# Designing a nanobody against YukD

The target is YukD, a protein of the WXG100 secretion system (Wss) from unclassified Lachnospiraceae.

Target sequence: MINVDIYIASMDQNMEFNLDEDTRIRTVLSEIINVMESWLKTSVESDAAGFCLCSKRLEFILNQELTLSESGIKNGDHLILV

Starting nanobody, numbered sequentially along the chain: QVQLVESGGGLVQPGGSLRLSCAASGFTVSKYSMGWFRQDPGKEREFVAALNSFTGDPAYADSVKGRFTISRDNAKNTLYLQMNNPKPEDTAVYYCARYTAGGGSFSVSNASYWGQGTQVTVSS

Predicted starting complex, target first:
Amino acid sequence: MINVDIYIASMDQNMEFNLDEDTRIRTVLSEIINVMESWLKTSVESDAAGFCLCSKRLEFILNQELTLSESGIKNGDHLILV
Amino acid sequence: QVQLVESGGGLVQPGGSLRLSCAASGFTVSKYSMGWFRQDPGKEREFVAALNSFTGDPAYADSVKGRFTISRDNAKNTLYLQMNNPKPEDTAVYYCARYTAGGGSFSVSNASYWGQGTQVTVSS
């Protein structure tokens, strides 16, 4: 399990996530969208395919088919959802 | 490094007022959902109030609704709890907390960073 801080660019808001580092980026994106819907009390139009997850430290858009660990994401990293 | 420091606690008379402050460092208060909890000795922490950063809406426990107000000052990076018309039952240690992603719920299980607490005592 690793903790990451995810900046939701469209909302200028942050979310702290505790994630299994063996989780694929595609699954992480789906989870973020579900949590956004819960906090907003409304549905978000797009699914995971409509968003990108980026690493601020690595300066790179993460490949959705890789896991967090395969992408080189570490505990305490800051990610950006665009 | 995330840090939360509560202040403003003390002795207050029933029907008076008191304002608690939670000074945050290491993050911007306007970008996270935050809340206030309280705890009696030997009991679990009880939800008091929260501010949903995504909607801007406050939430209150039924026991404090209409008497307490949660707010924030973004310039001071500080969360507040205004306690009006306090009762002896409001006597507790009050904690400020920052919420994690937890299905959009303000429960104690979804808070990750806590302050050390400030004592509020309402005289009988």
């Amino acid at each position: 399990m690793i903790n990451v801080d995810i900046y939701i660019a469209s909302m200028d808001q942050n979310m702290e996530f505790n994630l299994d580092e063996d989780t694929r980026i595609r699954t992480v994106l789906s989870e973020i969208i579900n949590v956004m819907e819960s906090w907003l009390k409304t549905s978000v139009e797009s699914d995971a395919a409509g968003f990108c997850l980026c690493s601020k430290r690595l300066e790179f858009i993460l490949n959705q088919e890789l896991t967090l660990s395969e992408s080189g994401i570490k505990n305490g990293d800051h990610l950006i959802l665009v | 490094q995330v840090q939360l420091v509560e202040s403003g606690g003390g002795l207050v008379q029933p029907g008076g007022s008191l304002r608690l402050s939670c000074a945050a460092s290491g993050f911007t208060v306007s970008k996270y959902s935050m809340g206030w909890f309280r705890q009696d000795p030997g009991k679990e922490r009880e939800f008091v109030a929260a501010l949903n950063s995504f909607t801007g809406d406050p939430a209150y426990a039924d026991s404090v609704k209409g008497r307490f107000t949660i707010s924030r000052d973004n310039a001071k990076n500080t969360l507040y709890l205004q306690m009006n018309n306090p009762k002896p039952e409001d006597t507790a240690v009050y904690y400020c907390a920052r919420y994690t992603a937890g299905g959009g719920s303000f429960s104690v299980s979804n808070a990750s960073y806590w302050g050390q607490g400030t004592q509020v005592t309402v005289s009988s």

Every structure and binding outcome here comes from prediction, and none has been measured.

## The binder loops facing the target's strand and helix

What happens when the binder's serine 30 and tyrosine 113 both change to aspartate?

The variant ranks lower than the starting design. Ser30, in CDR1, hydrogen-bonds through its backbone to target Gln13, while Tyr113, in CDR3, grazes target Glu16. The variant has no reliable predicted pose, but added negative charge plausibly suits this acidic surface poorly.

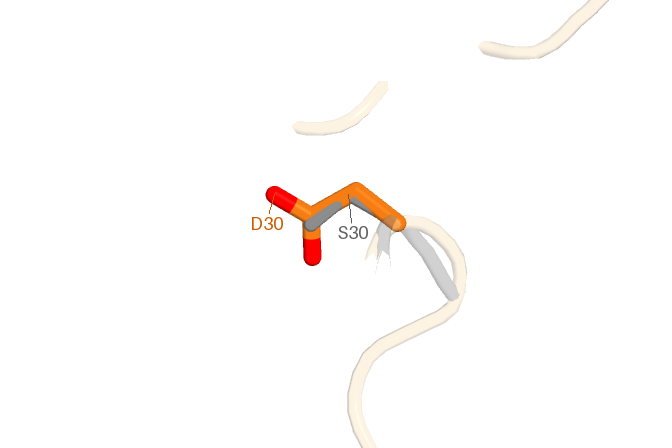
Serine 30 to aspartate, with no target residue near enough to draw; close-ups show old side chains in gray, new ones in orange and target residues in blue. Only one of the repeated predictions is pictured each time, with dashes for its possible hydrogen bonds; the text follows the consensus of the predictions, so the two can differ.

How does the design fare with serine 53 to asparagine and glycine 103 to serine?

The calculation disfavors the pair. Ser53 in CDR2 hydrogen-bonds to target Gln13, and Gly103 in CDR3 brushes target Ser38. Asparagine can also form hydrogen bonds, though with a different reach. The variant's placement is too uncertain to show whether that matters.

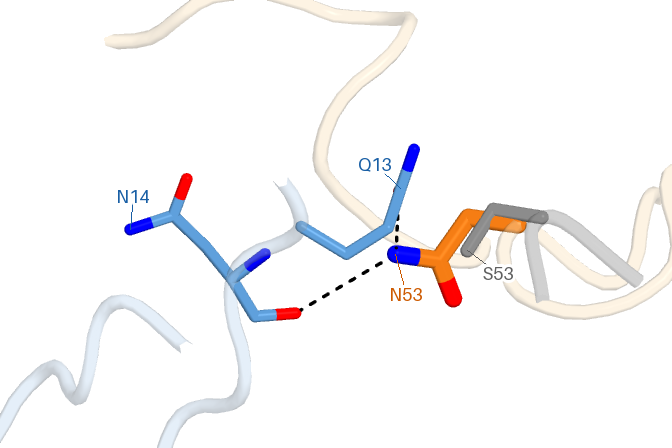
Serine 53 to asparagine, near target Gln13 and Asn14.

What follows from phenylalanine 54 to leucine with threonine 55 to proline?

This trial ranks lower. In CDR2, Phe54 packs against the target's Met11, Gln13, Met15, Trp39 and Leu40, with Thr55 at the edge of that largely hydrophobic patch. Leucine may cover it less well, and proline may distort the loop, but no dependable pose confirms either idea.

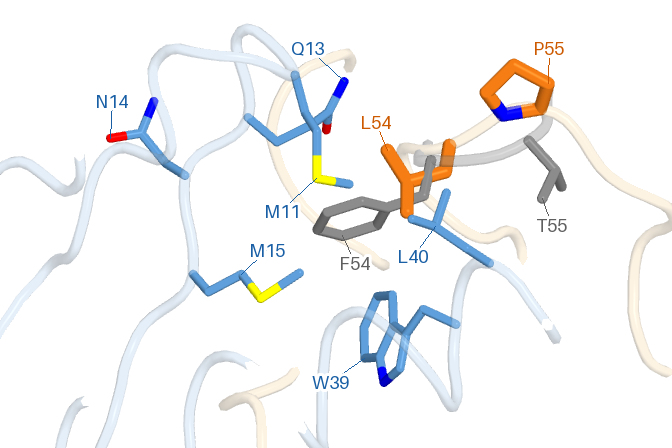
Phenylalanine 54 to leucine and threonine 55 to proline, by target Met11, Met15, Trp39 and Leu40.

What about asparagine 52 to valine and arginine 98 to histidine?

The pair is disfavored, and its binding geometry is unresolved. Asn52 in CDR2 rests on target Trp39 and hydrogen-bonds to its backbone, while Arg98 in CDR3 forms a salt bridge with target Glu16. Valine's side chain cannot hydrogen-bond and histidine is short and mostly neutral, so both polar links are probably compromised.

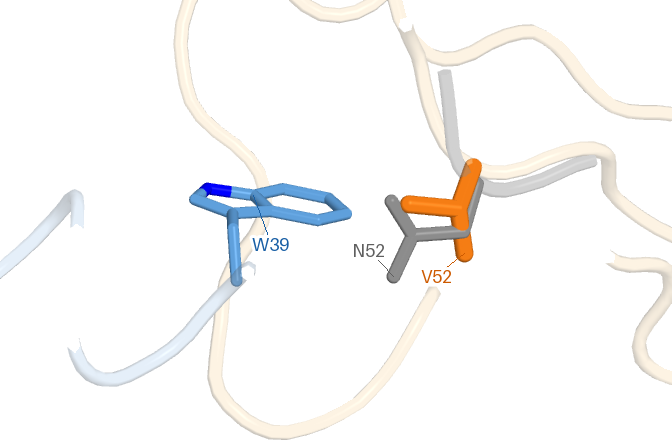
Asparagine 52 to valine, overlaid on the earlier pose beside target Trp39.

How do serine 33 to tyrosine and serine 112 to phenylalanine compare with the start?

They rank lower. Ser33 in CDR1 lies against target Trp39, and Ser112 in CDR3 hydrogen-bonds to target Glu16. Aromatic rings may crowd these sites, and phenylalanine has no hydroxyl to offer, although the variant cannot be placed with confidence.

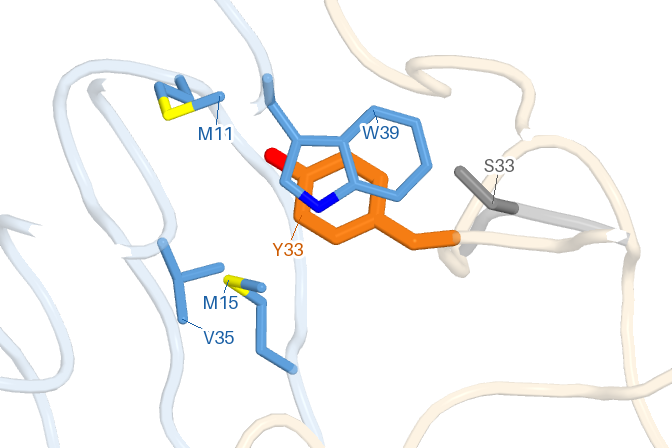
Serine 33 to tyrosine, near target Met11, Met15, Val35 and Trp39.

What is the effect of serine 53 to proline with arginine 98 to leucine?

The calculation disfavors this variant and settles on no trustworthy pose. Proline lacks a hydroxyl for target Gln13, and leucine lacks a charge for target Glu16. Either loss could account for the result.

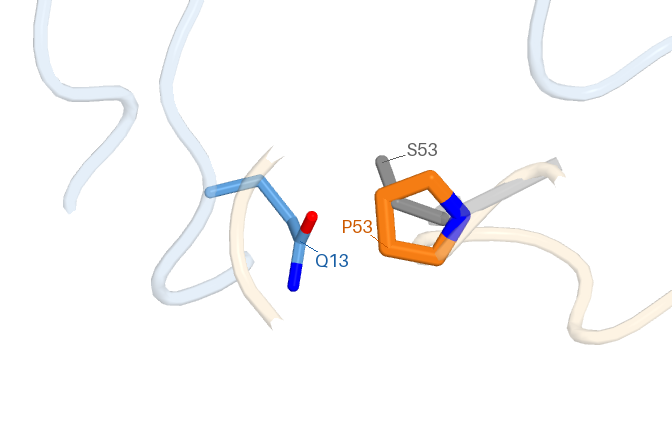
Serine 53 to proline, overlaid on the earlier pose beside target Gln13.

Where do tyrosine 99 to serine and tyrosine 113 to phenylalanine leave the design?

It ranks lower, so the start remains the best design so far. Serine removes the CDR3 ring that packs on target Trp39, and phenylalanine removes a hydroxyl near target Glu16. With the new pose in doubt, the cause stays open.

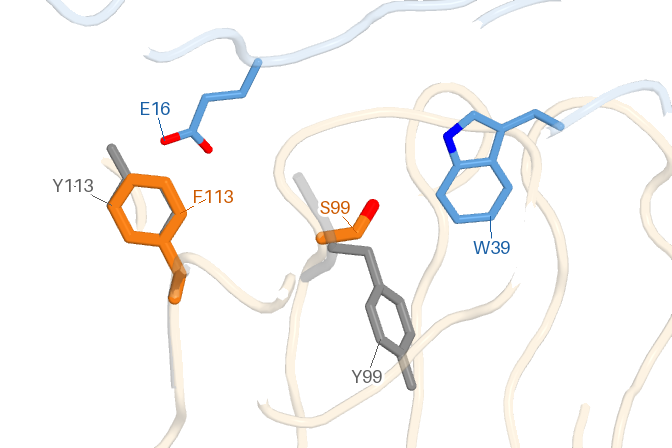
Tyrosine 99 to serine and tyrosine 113 to phenylalanine, overlaid on the earlier pose with target Glu16 and Trp39.

## CDR3 and its neighbors in CDR1

What comes of serine 33 to threonine and glycine 103 to arginine?

The pair ranks far higher, and both changes are carried forward. Thr33 packs on target Trp39 as serine did. Where glycine only skimmed target Ser38, Arg103 reaches target Glu31 and forms a salt bridge.

The binder also gains hydrogen bonds from the Gly102 backbone to target Trp39 and from Tyr113 to target Glu16, while Ser112 loses its bond to that glutamate. The new charge pair is an appealing explanation, but neither change is tested alone.

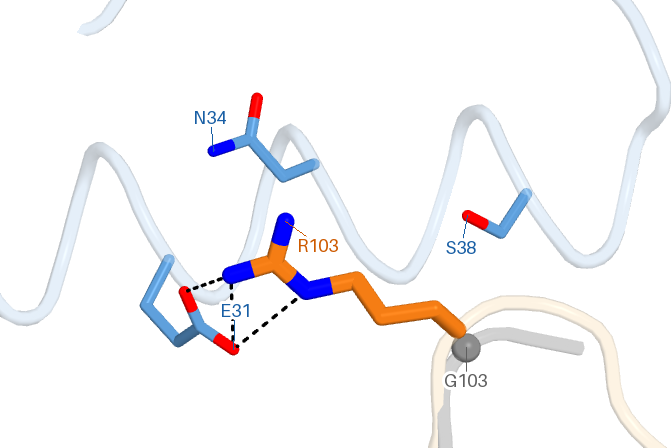
Glycine 103 to arginine, with target Glu31, Asn34 and Ser38.

What happens if threonine 100 and glycine 102 both become leucine?

The variant falls far below the best design so far. Leu100 still packs on target Glu16, and Leu102 keeps the backbone hydrogen bond to target Trp39, so local contacts do not explain the drop. Farther away, Ser30 loses its bond to target Gln13 and Phe54 loses contact with target Ile8, which may reflect a shift of the whole binder.

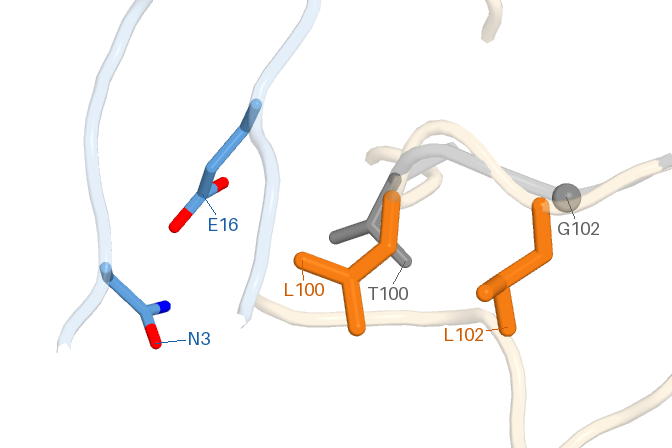
Threonine 100 to leucine and glycine 102 to leucine, with target Asn3 and Glu16.

How does the calculation treat tyrosine 32 to glycine with glycine 104 to tyrosine?

It strongly disfavors them, leaving the pose uncertain. Tyr32 in CDR1 hydrogen-bonds to target Asp5 and packs on that residue and target Asn14, work that glycine has no side chain to do. Gly104 in CDR3 lightly touches target Ser38 and Trp39, where a ring may not fit.

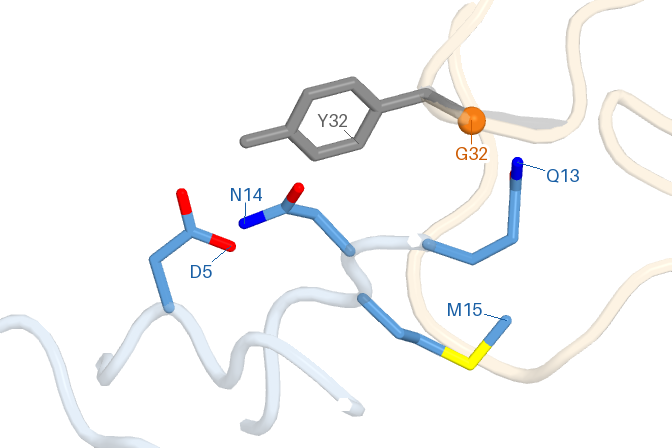
Tyrosine 32 to glycine, overlaid on the earlier pose near target Asp5 and Asn14.

And what of tyrosine 32 to valine with glycine 104 to glutamine?

This trial also ranks far lower, with no convincing pose. Valine supplies some bulk but neither tyrosine's ring nor its hydroxyl for target Asp5. Since both trials at position 32 also replace Gly104, the penalty could come from either site.

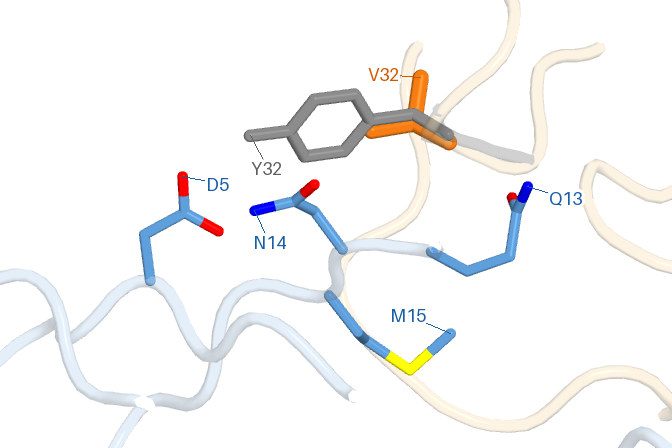
Tyrosine 32 to valine, overlaid on the earlier pose near target Asp5 and Asn14.

What if arginine 103 and glycine 104 each change to histidine?

The ranking drops sharply. Histidine is unlikely to sustain arginine's salt bridge with target Glu31, and a ring at 104 may restrict the loop. Both are inferences, as the variant has no secure placement.

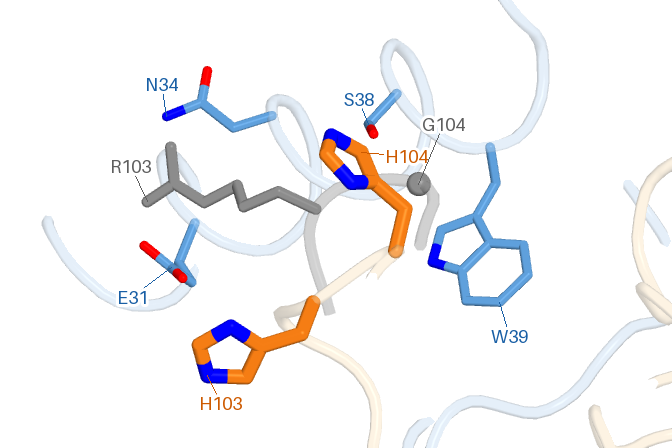
Arginine 103 to histidine and glycine 104 to histidine, by target Glu31, Ser38 and Trp39.

How do glycine 102 to arginine and glycine 104 to serine fare?

They are disfavored by the calculation. Arg102 loses the backbone hydrogen bond to target Trp39 and only brushes the target's Asn18, Val35 and Trp39, while Ser104 makes no lasting contact. Ala101 leaves target Val35, although Thr55 gains packing on target Leu40. The glycines may let CDR3 adopt a shape that fits against the target's helix.

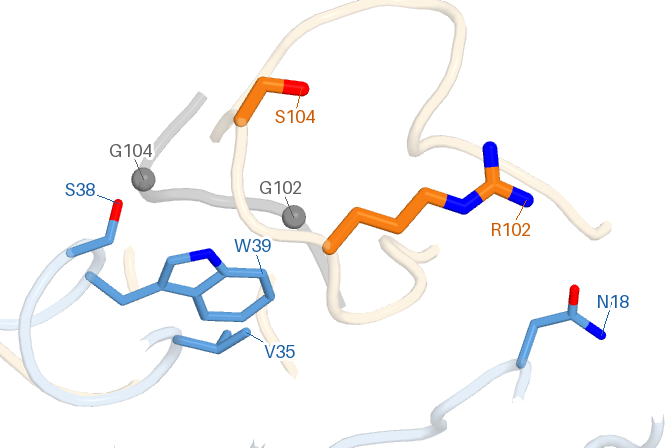
Glycine 102 to arginine and glycine 104 to serine, near target Asn18, Val35, Ser38 and Trp39.

What results from serine 105 to tyrosine and tyrosine 113 to asparagine?

The design ranks lower. Tyr105 packs on target Trp39, which serine hardly touched, but neighboring Phe106 loses its own contact there, so one ring seems merely to replace another. Meanwhile, the shorter Asn113 gives up tyrosine's hydrogen bond and packing with target Glu16.

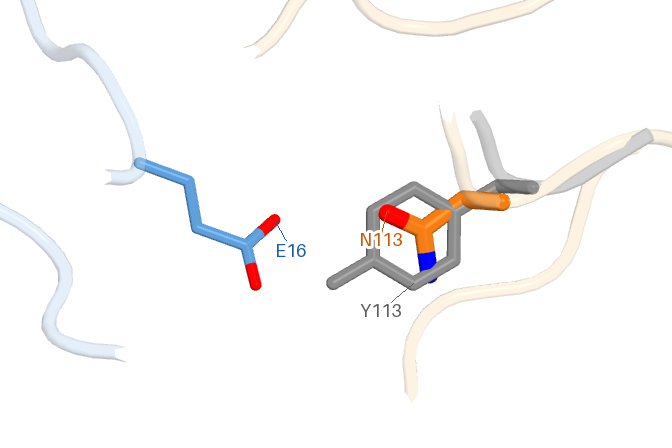
Tyrosine 113 to asparagine, beside target Glu16.

What does the calculation make of alanine 101 to valine and serine 105 to alanine?

The pair is heavily disfavored. Val101 keeps alanine's packing on the target's Met15, Phe17 and Val35 and its backbone pairing with target Glu16, adding a backbone bond to target Asn18. Thr100 and Phe54 gain contacts too.

However, Ala105 drifts off target Trp39, Gly102 and Phe106 lose their interactions with that residue, and Tyr113 loses its bond to target Glu16. The loop may be gripping the target's strand at the expense of its helix.

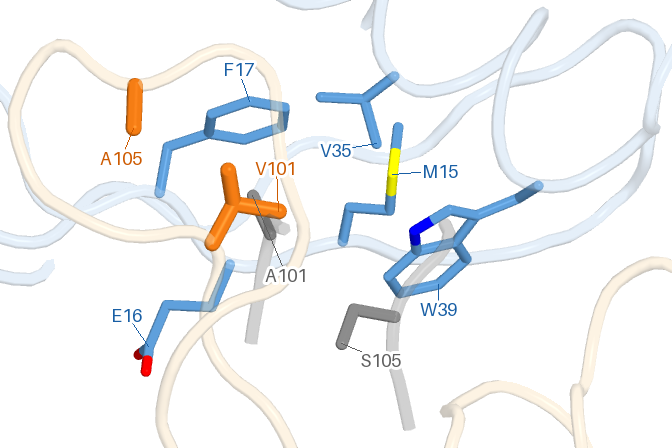
Alanine 101 to valine and serine 105 to alanine, with target Met15, Glu16, Phe17, Val35 and Trp39.

Where does tyrosine 99 to asparagine with glycine 102 to tyrosine rank?

It ranks far lower, without a reliable pose. Tyr99 no longer touches the target steadily in the best design so far, whereas Gly102 bonds through its backbone to target Trp39. Leucine, arginine and tyrosine at 102 all appear in disfavored variants, suggesting that bulk is unwelcome there, though each comes with another change.

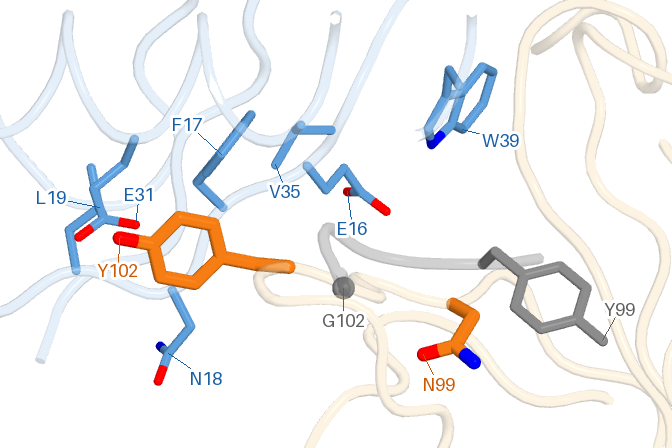
Tyrosine 99 to asparagine and glycine 102 to tyrosine, near target Glu16, Phe17, Val35 and Trp39.

## In and around CDR2 and CDR3

What happens with proline 58 to threonine and threonine 100 to leucine?

The calculation favors this pair, and both changes are kept. Position 58 in CDR2 makes no steady target contact before or after, and Leu100 packs on target Glu16 as threonine did.

The differences lie elsewhere. Tyr32 gains a hydrogen bond to target Asn14, Phe54 packs on target Leu40, and Thr55 packs on target Trp39. In exchange, Lys31 stops packing on target Asp12, and target Trp39 loses its contact with Thr33 and its hydrogen bond with Asn52. The binder may be settling slightly differently. Because Leu100 appears here too, the earlier double-leucine result more likely reflects Leu102.

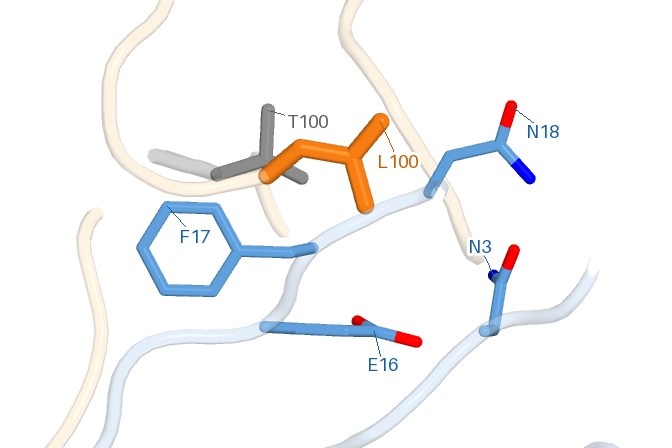
Threonine 100 to leucine, with target Asn3, Glu16, Phe17 and Asn18.

How does the design respond to tyrosine 99 to valine and phenylalanine 106 to tyrosine?

It ranks higher and becomes the best design so far. Neither CDR3 position holds a steady target contact before or after, and the only gain is Asn52 packing on target Trp39. The contacts explain little, though an indirect effect on loop shape is possible.

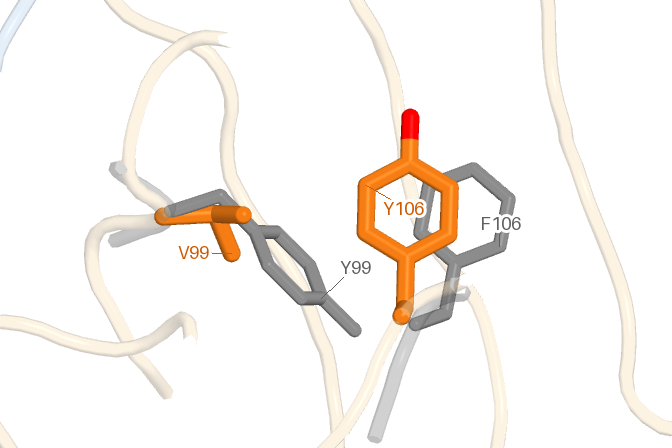
Tyrosine 99 to valine and phenylalanine 106 to tyrosine, with no target residue near enough to draw.

What is the outcome of phenylalanine 54 to leucine with arginine 98 to lysine?

The variant ranks far lower. Leu54 still packs on the target's Met11, Gln13 and Trp39 but misses its Leu40. Arg98 by now forms salt bridges with both target Asp5 and Glu16, whereas Lys98 pairs only with the glutamate.

Tyr113 gains contacts with target Glu16, but Ser112 loses the bond it has regained there, and Asn52 leaves target Trp39. These conservative changes seem to sacrifice the coverage of an aromatic ring and of arginine's broad charged group.

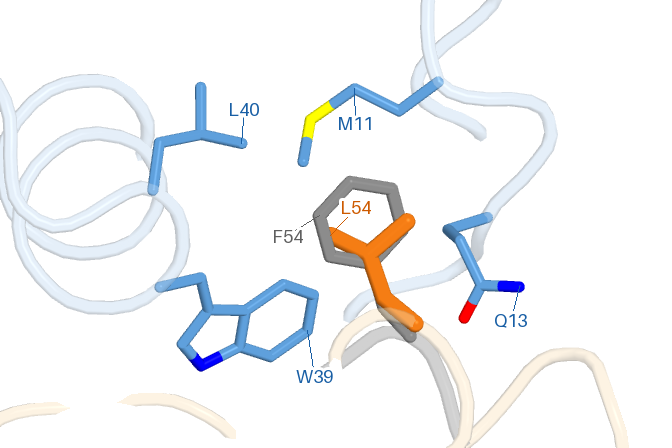
Phenylalanine 54 to leucine, with target Met11, Gln13, Trp39 and Leu40.

## The interface as a whole

The best design overall carries Thr33, Thr58, Val99, Leu100, Arg103 and Tyr106. It ranks far higher than the start, and its predicted interface is confident.

Final sequence: QVQLVESGGGLVQPGGSLRLSCAASGFTVSKYTMGWFRQDPGKEREFVAALNSFTGDTAYADSVKGRFTISRDNAKNTLYLQMNNPKPEDTAVYYCARVLAGRGSYSVSNASYWGQGTQVTVSS

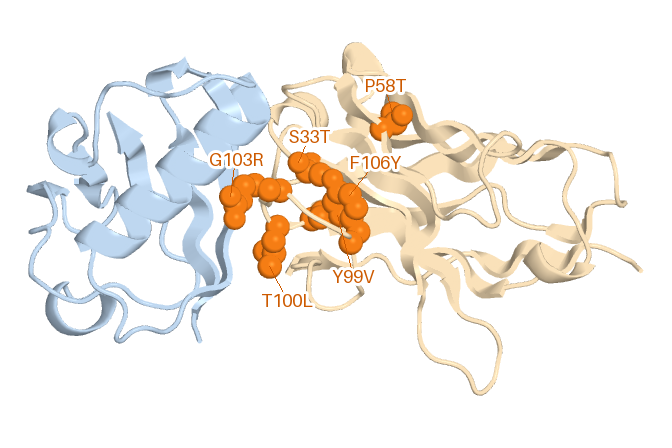
The final complex, with the target in pale blue, the binder in pale orange and the changed side chains as orange spheres.

Along the target's strands, the predictions favor Arg98 bridging target Asp5 and Glu16, Tyr32 offering a ring and hydroxyl to target Asp5, and Lys31 pairing with target Asp12. Binder Ser30, Lys31 and Ala101 add backbone hydrogen bonds. Ser112 gives a hydroxyl to target Glu16, while hydrophobic Leu100 and small Ala101 pack on target Phe17.

On the helical side, they favor aromatic Phe54 against the target's Met11, Trp39 and Leu40, with Asn52, Thr55 and the Gly102 backbone also engaging target Trp39. Long-chained Arg103 ends up packing on target Val35 and Ser38, so its value may not depend on the earlier salt bridge.

Because all changes come in pairs, single-position advice is tentative. The predictions lean against adding acidic residues, replacing Tyr32, Ser53, Phe54 or Arg98, enlarging Ala101, and putting side chains on Gly102 or Gly104. They favor a binder that holds the target's acidic strands and the patch around its Trp39 at the same time.